Target, the leucyl/phenylalanyl-tRNA–protein transferase from Bacteroidota: MIYLTNDKTSFPSPDTASEEGIVALGGNLTPERLIEAYSEGIFPWYNEGEPVVWWCPDPRFVLFREKLHISKHMRKMLREAPYRVTYNHCFTEVMRQCATVPRKDQDGTWIHPELIEAYTGLHKRGIAHSVEVWEGDVLIGGLYGLKMGKIFCGESMFSKRNNASEYGFITYLQAHPDIALVDCQIYSEYLERLGAEEIPRKEFLALLGKAYEERENEKIIT

Starting design, a 65-residue minibinder: QIESIYALVKELIEAKIKGDEEKAKKILKELKEEYKYYKENYFDDNSQSDKFLEKLMRFLFREFQ

This is the structural model for those sequences.
């Protein structure tokens, strides 16, 4: 097992992840470390005060754009457009809301101040995006994640109104037609209902590598 | 409680990094007992946090035996 004792220790190949999907332990949450991790399909998940745990699970949970299910109710909401949606307007506040708004599947302790600071650093670099859903001037829902080219790594969402985060998520995908795949990390019943599915880690890593090659080819043409 | 579990995880990893195998074995035993209680009384199959916790526990119990 690899312990990341400083910022210079490289991640092992994500193919070496344990059966549980653990790649490495320790290290610091810096923007540079996070960029390296997400570029290789590795993400952190740990509680405040714990050593950082770096994951690349098998299977990986993903949502292909073409498999996105938009319910009849949600299609009606999107046509009526009752909410204003903004992007990257208040990234740090979106994270704080994800940390504090009650949800049955999490208690918010994993979205701690160190994590908020690190991901805000990614936001300032244009990598981490937020989606804000407004009713008037009231923030009623949102989500944040990392836009890594054609792949969006969804991190967390919150809703103060039924469907607010879903409304924002679908609106974001429609506004960013270049996103082909949403990385959902691990199984979620909610995202399964939206069309997400489990795929082998090897297949996910191949998709990630192909997205990188396509970006390099685009640079060559220009 | 889940806070006591993560405190033991931190202590376990620190002991392993220092090479203190006797301390690590003691902490691992305490961690197994605390996690068993948590799993029997609080674990939620629909919680993302609990899914990650279960994966971490399986890994630690295997690697540090």
């Amino acid at each position: 097992m690899i312990y990341l004792t400083n910022d210079k220790t490289s991640f092992p190949s994500p193919d070496t992840a344990s059966e549980e999907g653990i790649v490495a332990l320790g290290g610091n949450l810096t923007p540079e470390r996070l960029i390296e991790a997400y570029s290789e399909g590795i993400f952190p998940w740990y509680n405040e005060g714990e050593p950082v745990v770096w994951w690349c699970p098998d299977p990986r949970f993903v949502l292909f754009r073409e498999k996105l299910h938009i319910s009849k109710h949600m299609r009606k909401m999107l046509r009526e457009a009752p909410y204003r949606v903004t992007y990257n307007h208040c990234f740090t506040e979106v994270m704080r809301q994800c940390a504090t708004v009650p949800r049955k599947d999490q208690d918010g302790t994993w979205i701690h101040p160190e994590l908020i600071e690190a991901y805000t650093g990614l936001h300032k670099r244009g990598i981490a995006h937020s989606v804000e859903v407004w009713e008037g001037d009231v923030l009623i829902g949102g989500l944040y994640g990392l836009k890594m080219g054609k792949i969006f790594c969804g991190e967390s969402m919150f809703s103060k109104r039924n469907n607010a985060s879903e409304y924002g998520f679908i609106t974001y995908l429609q506004a960013h037609p270049d996103i082909a795949l949403v990385d959902c990390q691990i199984y979620s019943e909610y995202l399964e209902r939206l069309g997400a599915e489990e795929i082998p880690r090897k297949e996910f890593l191949a998709l990630l590598g192909k997205a990188y090659e396509e970006r390099e080819n685009e640079k060559i043409i220009t | 409680q889940i806070e006591s579990i993560y405190a033991l995880v931190k202590e376990l990893i620190e002991a392993k990094i220092k090479g203190d195998e006797e301390k690590a074995k003691k902490i691992l035993k305490e961690l197994k007992e605390e996690y068993k209680y948590y799993k029997e009384n609080y674990f939620d199959d629909n919680s993302q946090s609990d899914k990650f916790l279960e994966k971490l526990m399986r890994f630690l119990f295997r690697e540090f035996q």

The site on the target combines nonpolar strand residues (Ile22, Leu25, Val53 and Trp55) with loops of mixed character. The loops offer more packing surface at Tyr3, Trp45, Pro51 and Ile186, an amide at Asn47, and negative charge at Glu19, Glu20 and Glu50. The binder meets this surface with its first and third helices.

All structures and changes in binding described here come from computation, not measurement. Each trial mutates the current lead, the best design so far, and a mutation is carried forward only when its variant takes the lead.

Trial 1 makes I2V in the binder's first helix, where Ile2 has no lasting contact with the target. The predicted hold is neither tighter nor looser. Valine makes no stable contact either, so the lost methyl group probably had little to do at the interface.

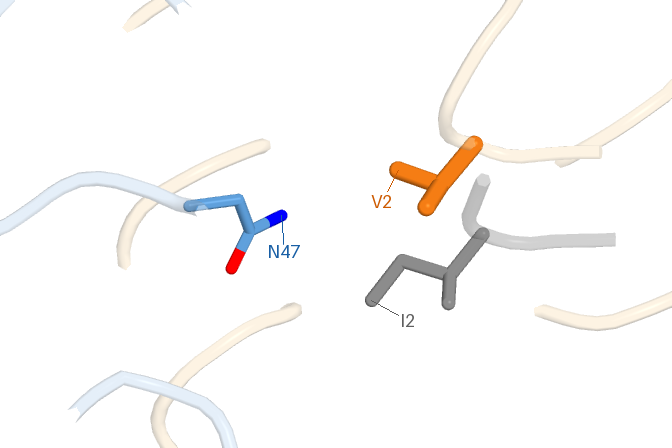
I2V near target Asn47, with the old side chain in gray, the new one in orange and the target in blue. The close-ups each come from a single predicted structure, whose polar contacts are dashed; the text follows the consensus of the predictions, so the two can differ.

Trial 2, K18N, replaces a lysine of the same helix that lies clear of the target. Following the mutation, the modelled complex shows unchanged binding. Asparagine also stays clear, suggesting that the charge here matters little to recognition.

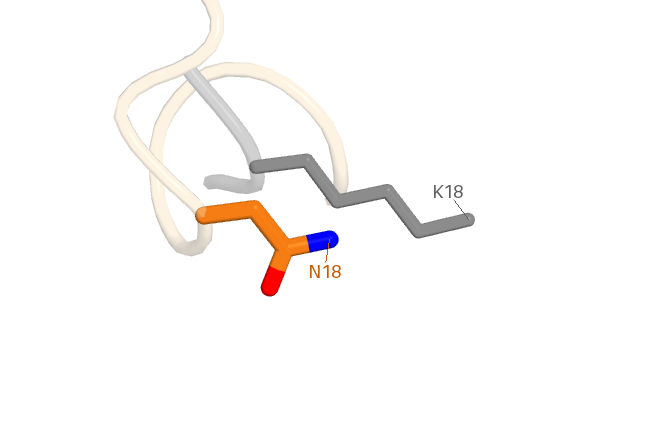
K18N, with no target residue near enough to be drawn.

Trial 3 introduces N46Y in a binder loop, where Asn46 grazes target Asp105. Against the current lead, the variant's computed hold is neither firmer nor looser. The tyrosine finds no steady partner, and an aromatic ring presumably adds little without a surface to lie on.

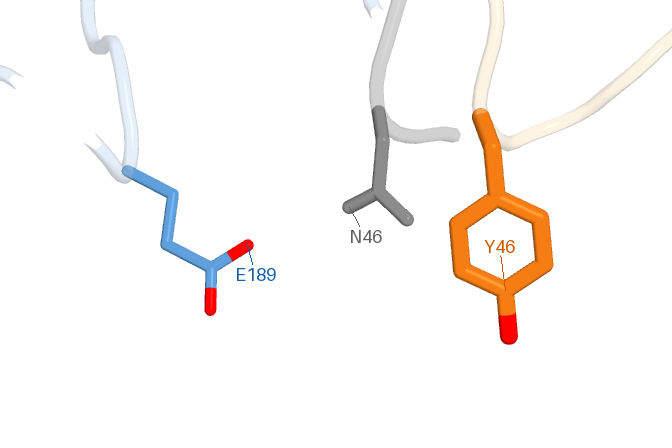
N46Y, shown with target Glu189.

Trial 4 is S49N, at a serine of the binder's third helix that rests against target Trp45. No effect on the hold is predicted. The asparagine forms a hydrogen bond with target Asn47, and binder Ser47 gains one with target Asp107. Such bonds may only repay the cost of taking polar groups out of water.

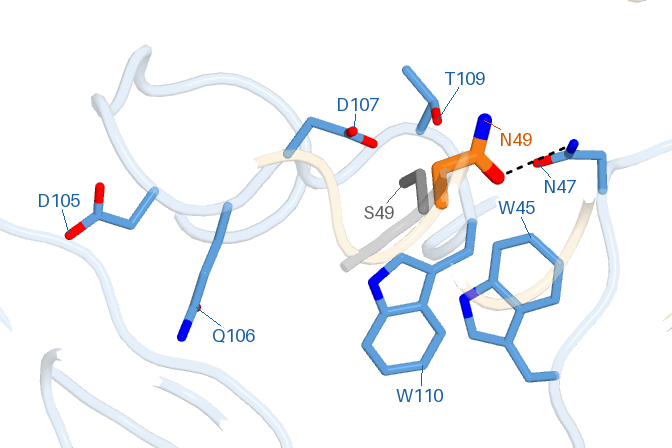
S49N among target residues including Trp45, Asn47, Asp107 and Thr109.

Trial 5 makes F64M in the binder's terminal loop, where Phe64 only brushes target Tyr3. The resulting complex shows improved predicted binding, and the mutation is kept. Met64 packs against Tyr3, while binder Lys10 gains a hydrogen bond to the backbone of target Gly49 and packing shifts elsewhere. The benefit may come from this wider adjustment more than from methionine itself.

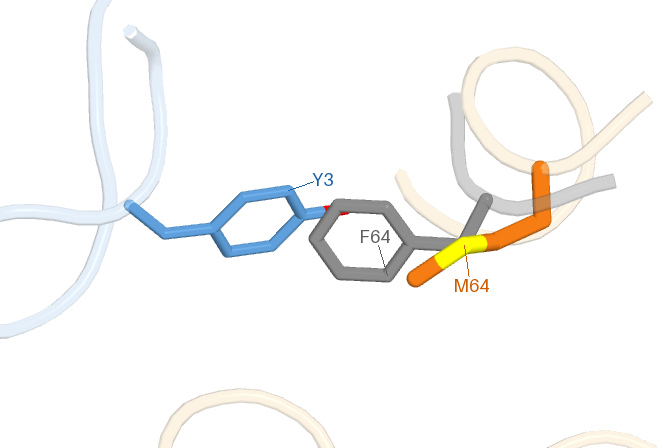
F64M beside target Tyr3, with the old binder laid onto the new pose.

Trial 6, F52M, alters a third-helix residue that now lies against target Tyr46, Glu50, Val53 and Trp55. Judged against the current lead, the variant's modelled hold is firmer, and it takes the lead. Met52 packs with target Trp45 and Tyr46, and binder Ser49 gains a backbone hydrogen bond to target Asn47. A flexible nonpolar chain plausibly fits among these aromatic residues more easily than a rigid ring.

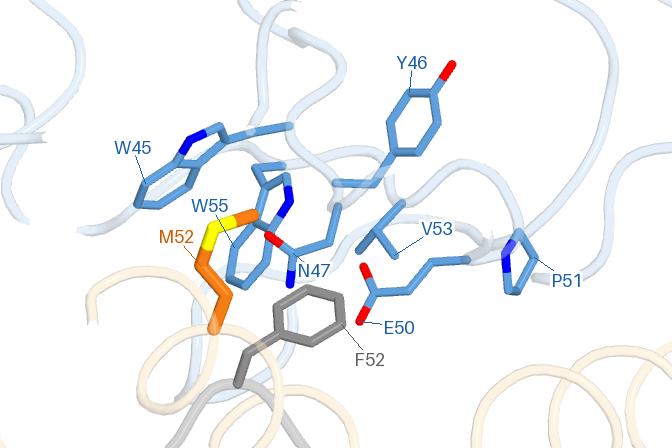
F52M amid target residues including Trp45, Tyr46, Glu50, Val53 and Trp55.

Trial 7 combines L60F + R62Q in the third helix. Binder Leu60 just reaches target Leu25, while Arg62 forms salt bridges with target Glu19 and Glu20. The predicted effect is a looser hold. Phe60 does pack against Leu25, but the neutral Gln62 scarcely meets the two glutamates. Loss of the salt bridges is the likeliest cause, although neither mutation is tested alone.

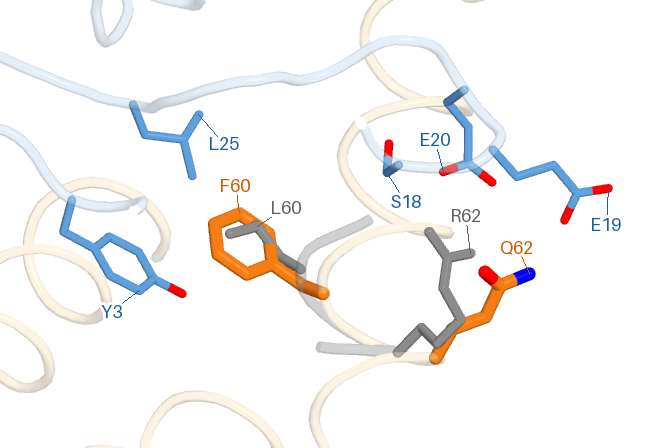
L60F + R62Q with target Tyr3, Ser18, Glu19, Glu20 and Leu25.

Trial 8 pairs S49E + L56K, also in the third helix. Binder Ser49 hydrogen-bonds to target Asn47 and Thr109, and binder Leu56 sits on target Val53. Following these mutations, the complex shows impaired computed binding. Glu49 loses the hydrogen bonds and lies near target Asp107, while Lys56 trades Val53 for a salt bridge with target Glu50. Lost bonds, like-charge repulsion or a charge on nonpolar surface could each be responsible.

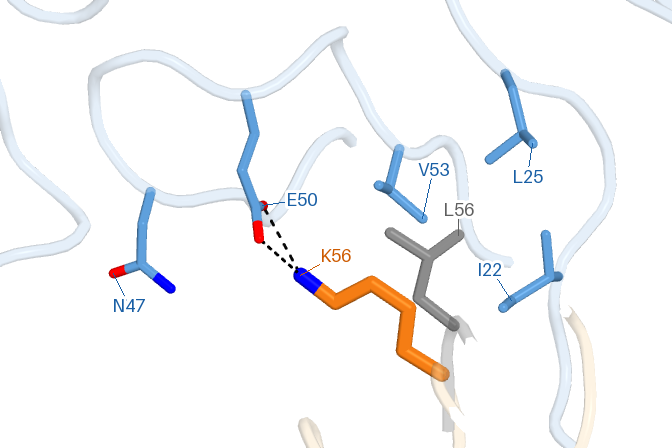
L56K with target Ile22, Leu25, Asn47, Glu50 and Val53.

Trial 9, Y6F, removes the hydroxyl from a first-helix tyrosine lying over target Gly49 and Glu50. The variant is expected to hold about as firmly as the current lead. Phe6 packs against target Asn47 and Glu50, which suggests that the ring does most of the work here.

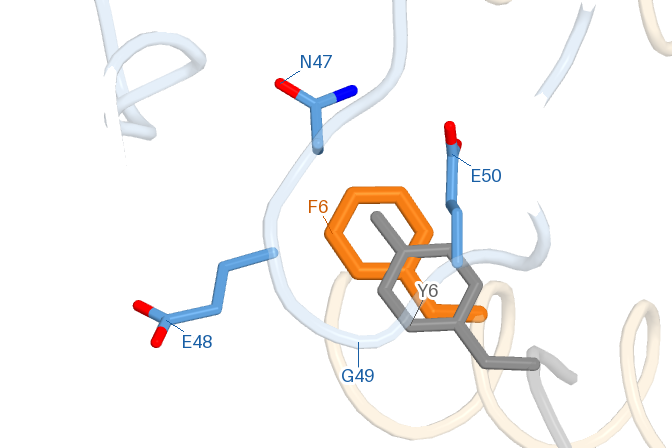
Y6F beside the target loop from Asn47 to Glu50.

Trial 10 makes V9S in the first helix, where Val9 touches target Pro51. The predicted hold is tighter, and Ser9 is carried forward. Serine still meets Pro51, and binder Tyr6, Gln48 and Met52 gain packing with target Asn47, Ile186 and Trp55, respectively, though some other contacts lapse. The smaller side chain may let the binder settle more favorably around the proline.

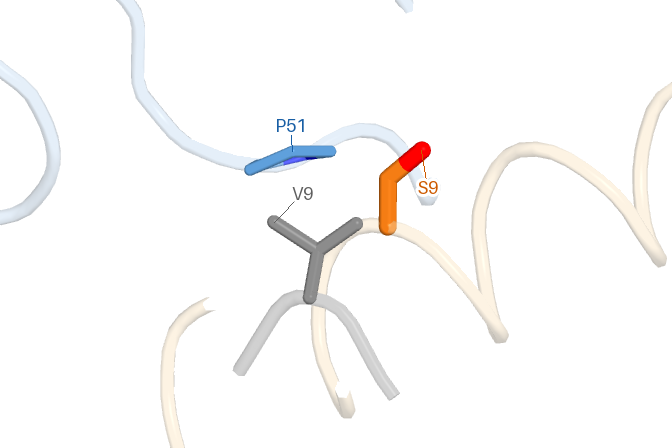
V9S next to target Pro51.

Trial 11, S49A, deletes the hydroxyl of binder Ser49, a hydrogen-bond partner of target Asn47. The modelled complex shows unchanged binding. Alanine only skims target Trp45 and Asn47. With both asparagine and alanine tolerated here, the serine's bond appears dispensable.

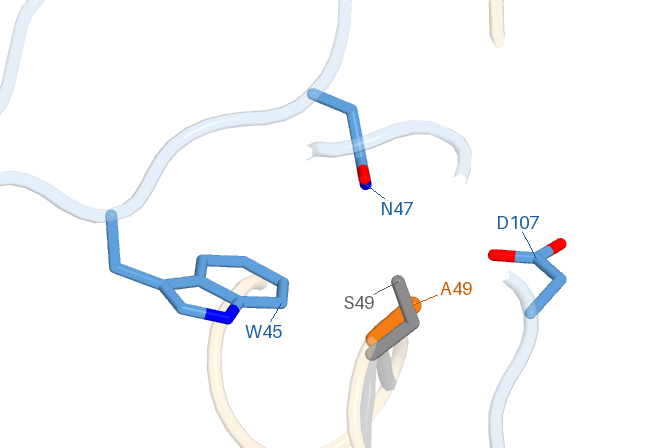
S49A with target Trp45, Asn47 and Asp107.

Trial 12 introduces F59Y in the third helix, where Phe59 covers target Met1, Ser18, Ile22 and Leu25. Compared with the current lead, the predicted hold is neither firmer nor looser. Tyrosine keeps the same partners, so the shared ring seems to supply the useful packing.

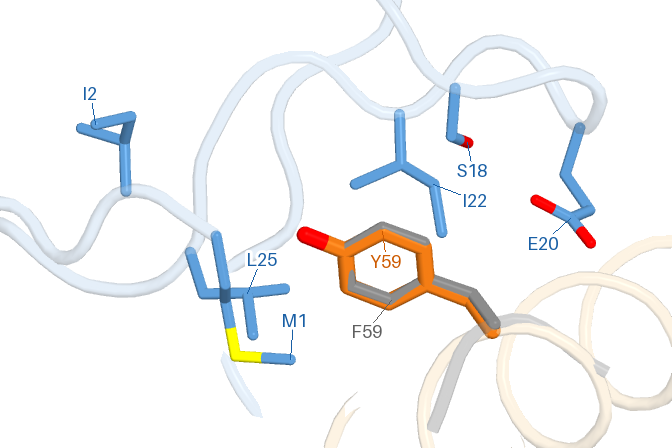
F59Y against target residues including Met1, Ser18, Ile22 and Leu25.

Trial 13 is K10Q, at a first-helix lysine running along target Gly49, Glu50 and Pro51. The computed hold stays about the same. Glutamine retains the packing with Glu50 and Pro51, implying that a positive charge is unnecessary despite the nearby acid.

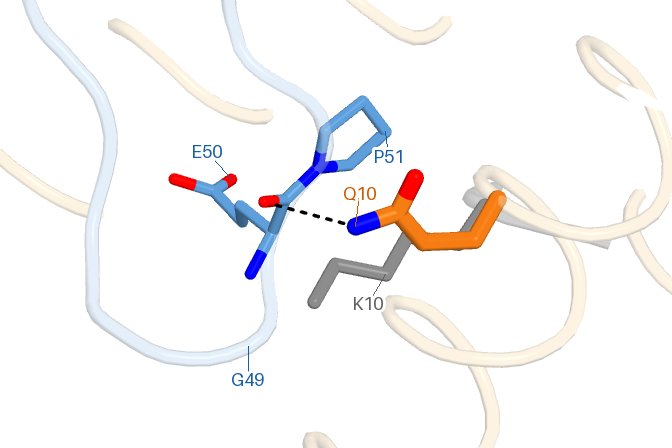
K10Q alongside target Gly49, Glu50 and Pro51.

Trial 14, L56I, exchanges the binder leucine resting on target Val53 for its isomer. Following the mutation, predicted binding is impaired. Ile56 touches both Val53 and Trp55 of the target, but binder Gln48 and Met52 lose target Ile186, and binder Tyr6 loses its hydrogen bond to target Asn47. Branching closer to the backbone may disturb how the helix sits, even though the side chain remains nonpolar.

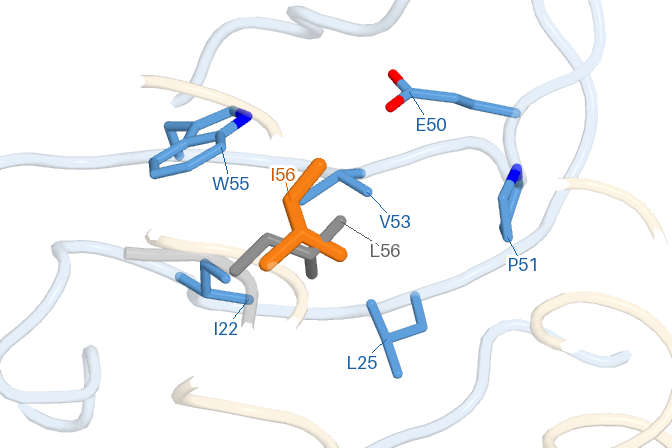
L56I among target residues including Pro51, Val53 and Trp55.

Trial 15, M64F, restores the original residue in the binder's terminal loop, where Met64 lies against target Tyr3. The variant's modelled hold matches that of the current lead, so methionine stays. Phenylalanine now packs with target Met1 and Tyr3. Methionine's earlier advantage thus seems to depend on the rest of the binder, which has since changed at positions 9 and 52.

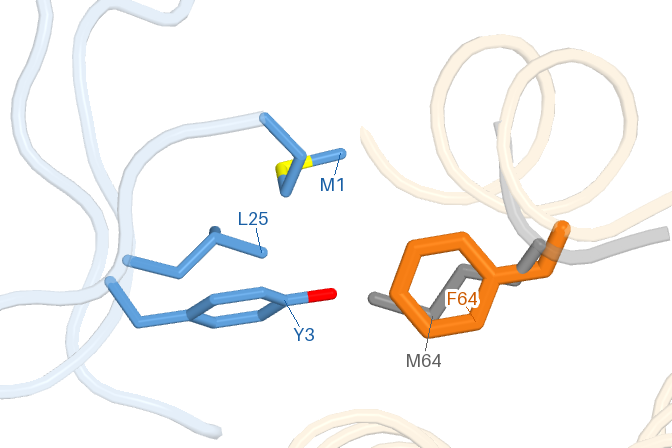
M64F with target Met1, Tyr3 and Leu25.

Trial 16 makes K55G in the third helix, removing a side chain that lies against target Glu20 and Trp55. The hold is predicted to loosen. Glycine makes only glancing contact with target Glu20 and Ile22 and no longer covers Trp55. Both the lost packing and glycine's tendency to destabilize helices could contribute.

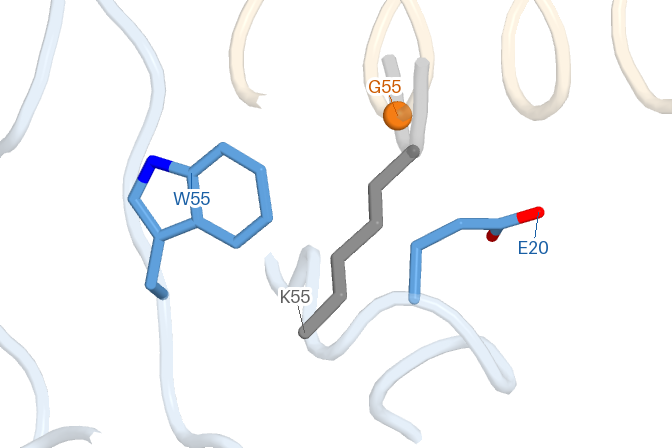
K55G beside target Glu20 and Trp55.

Trial 17, M52Y, replaces the binder methionine that now contacts target Trp45, Trp55 and Ile186. The resulting complex shows severely impaired predicted binding. Tyr52 packs with target Trp45, Tyr46 and Trp55 and hydrogen-bonds to target Glu50 and the Trp45 backbone. However, binder Tyr6, Ser9 and Gln48 lose their packing with target Gly49, Pro51 and Ile186, respectively. As with phenylalanine, a rigid ring may be hard to accommodate, making its own contacts at the expense of the wider fit.

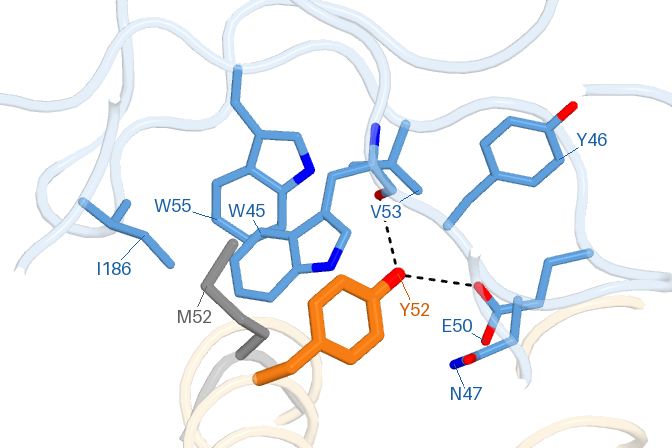
M52Y amid target residues including Trp45, Tyr46, Glu50, Trp55 and Ile186.

Trial 18 joins I13V + L53T. Ile13, in the binder's first helix, contacts target Tyr3, Leu25 and Pro51, while Leu53, in the third, hardly reaches target Glu50. Judged against the current lead, the variant's computed hold is firmer, and both mutations are kept. Val13 retains the same partners, Thr53 hydrogen-bonds to target Asn47 and Glu50, and binder Lys16 and Leu56 gain packing with target Tyr3 and Pro51, respectively. Threonine plausibly suits this polar loop better than leucine, but the trial cannot divide the credit between the two mutations.

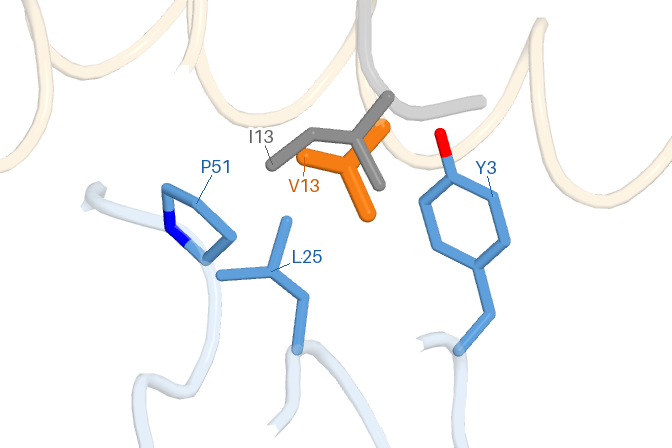
I13V with target Tyr3, Leu25 and Pro51.

This variant is the best design overall, carrying V9S + I13V + F52M + L53T + F64M. It is predicted to bind far better than the starting design, and its interface is modelled with confidence.

Final design: QIESIYALSKELVEAKIKGDEEKAKKILKELKEEYKYYKENYFDDNSQSDKMTEKLMRFLFREMQ

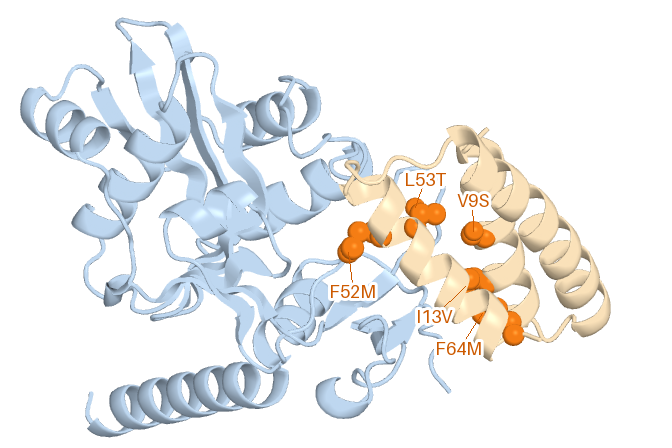
The whole final complex, with the target in pale blue, the binder in pale orange and the side chains that differ from the start as orange spheres.

For this target, the predictions favor a third helix with carefully shaped nonpolar side chains. Binder position 52 does best with flexible methionine against target Trp45, Trp55 and Ile186, and position 56 with leucine against target Pro51 and Val53. Position 59 accepts phenylalanine or tyrosine over target Ile22 and Leu25. Long, basic side chains complete this face: binder Lys55 lies across target Trp55 and Glu20, Arg58 pairs with target Glu20, and Arg62 with target Glu19 and Glu20.

Around the target loop from Asn47 to Pro51, the favored binder has an aromatic ring at position 6, a small serine at 9, and Val13 together with the hydrogen-bonding Thr53. Binder positions 2, 10, 18, 46 and 49 tolerate the single mutations tried, and the preference at 64 depends on context.

The predictions argue against an aromatic ring at binder position 52, especially tyrosine, and against isoleucine at 56 or glycine at 55. They also disfavor the paired changes that put charges at 49 and 56 or remove Arg62 while enlarging residue 60. Throughout, a new contact appears to help only when the rest of the interface can accommodate it.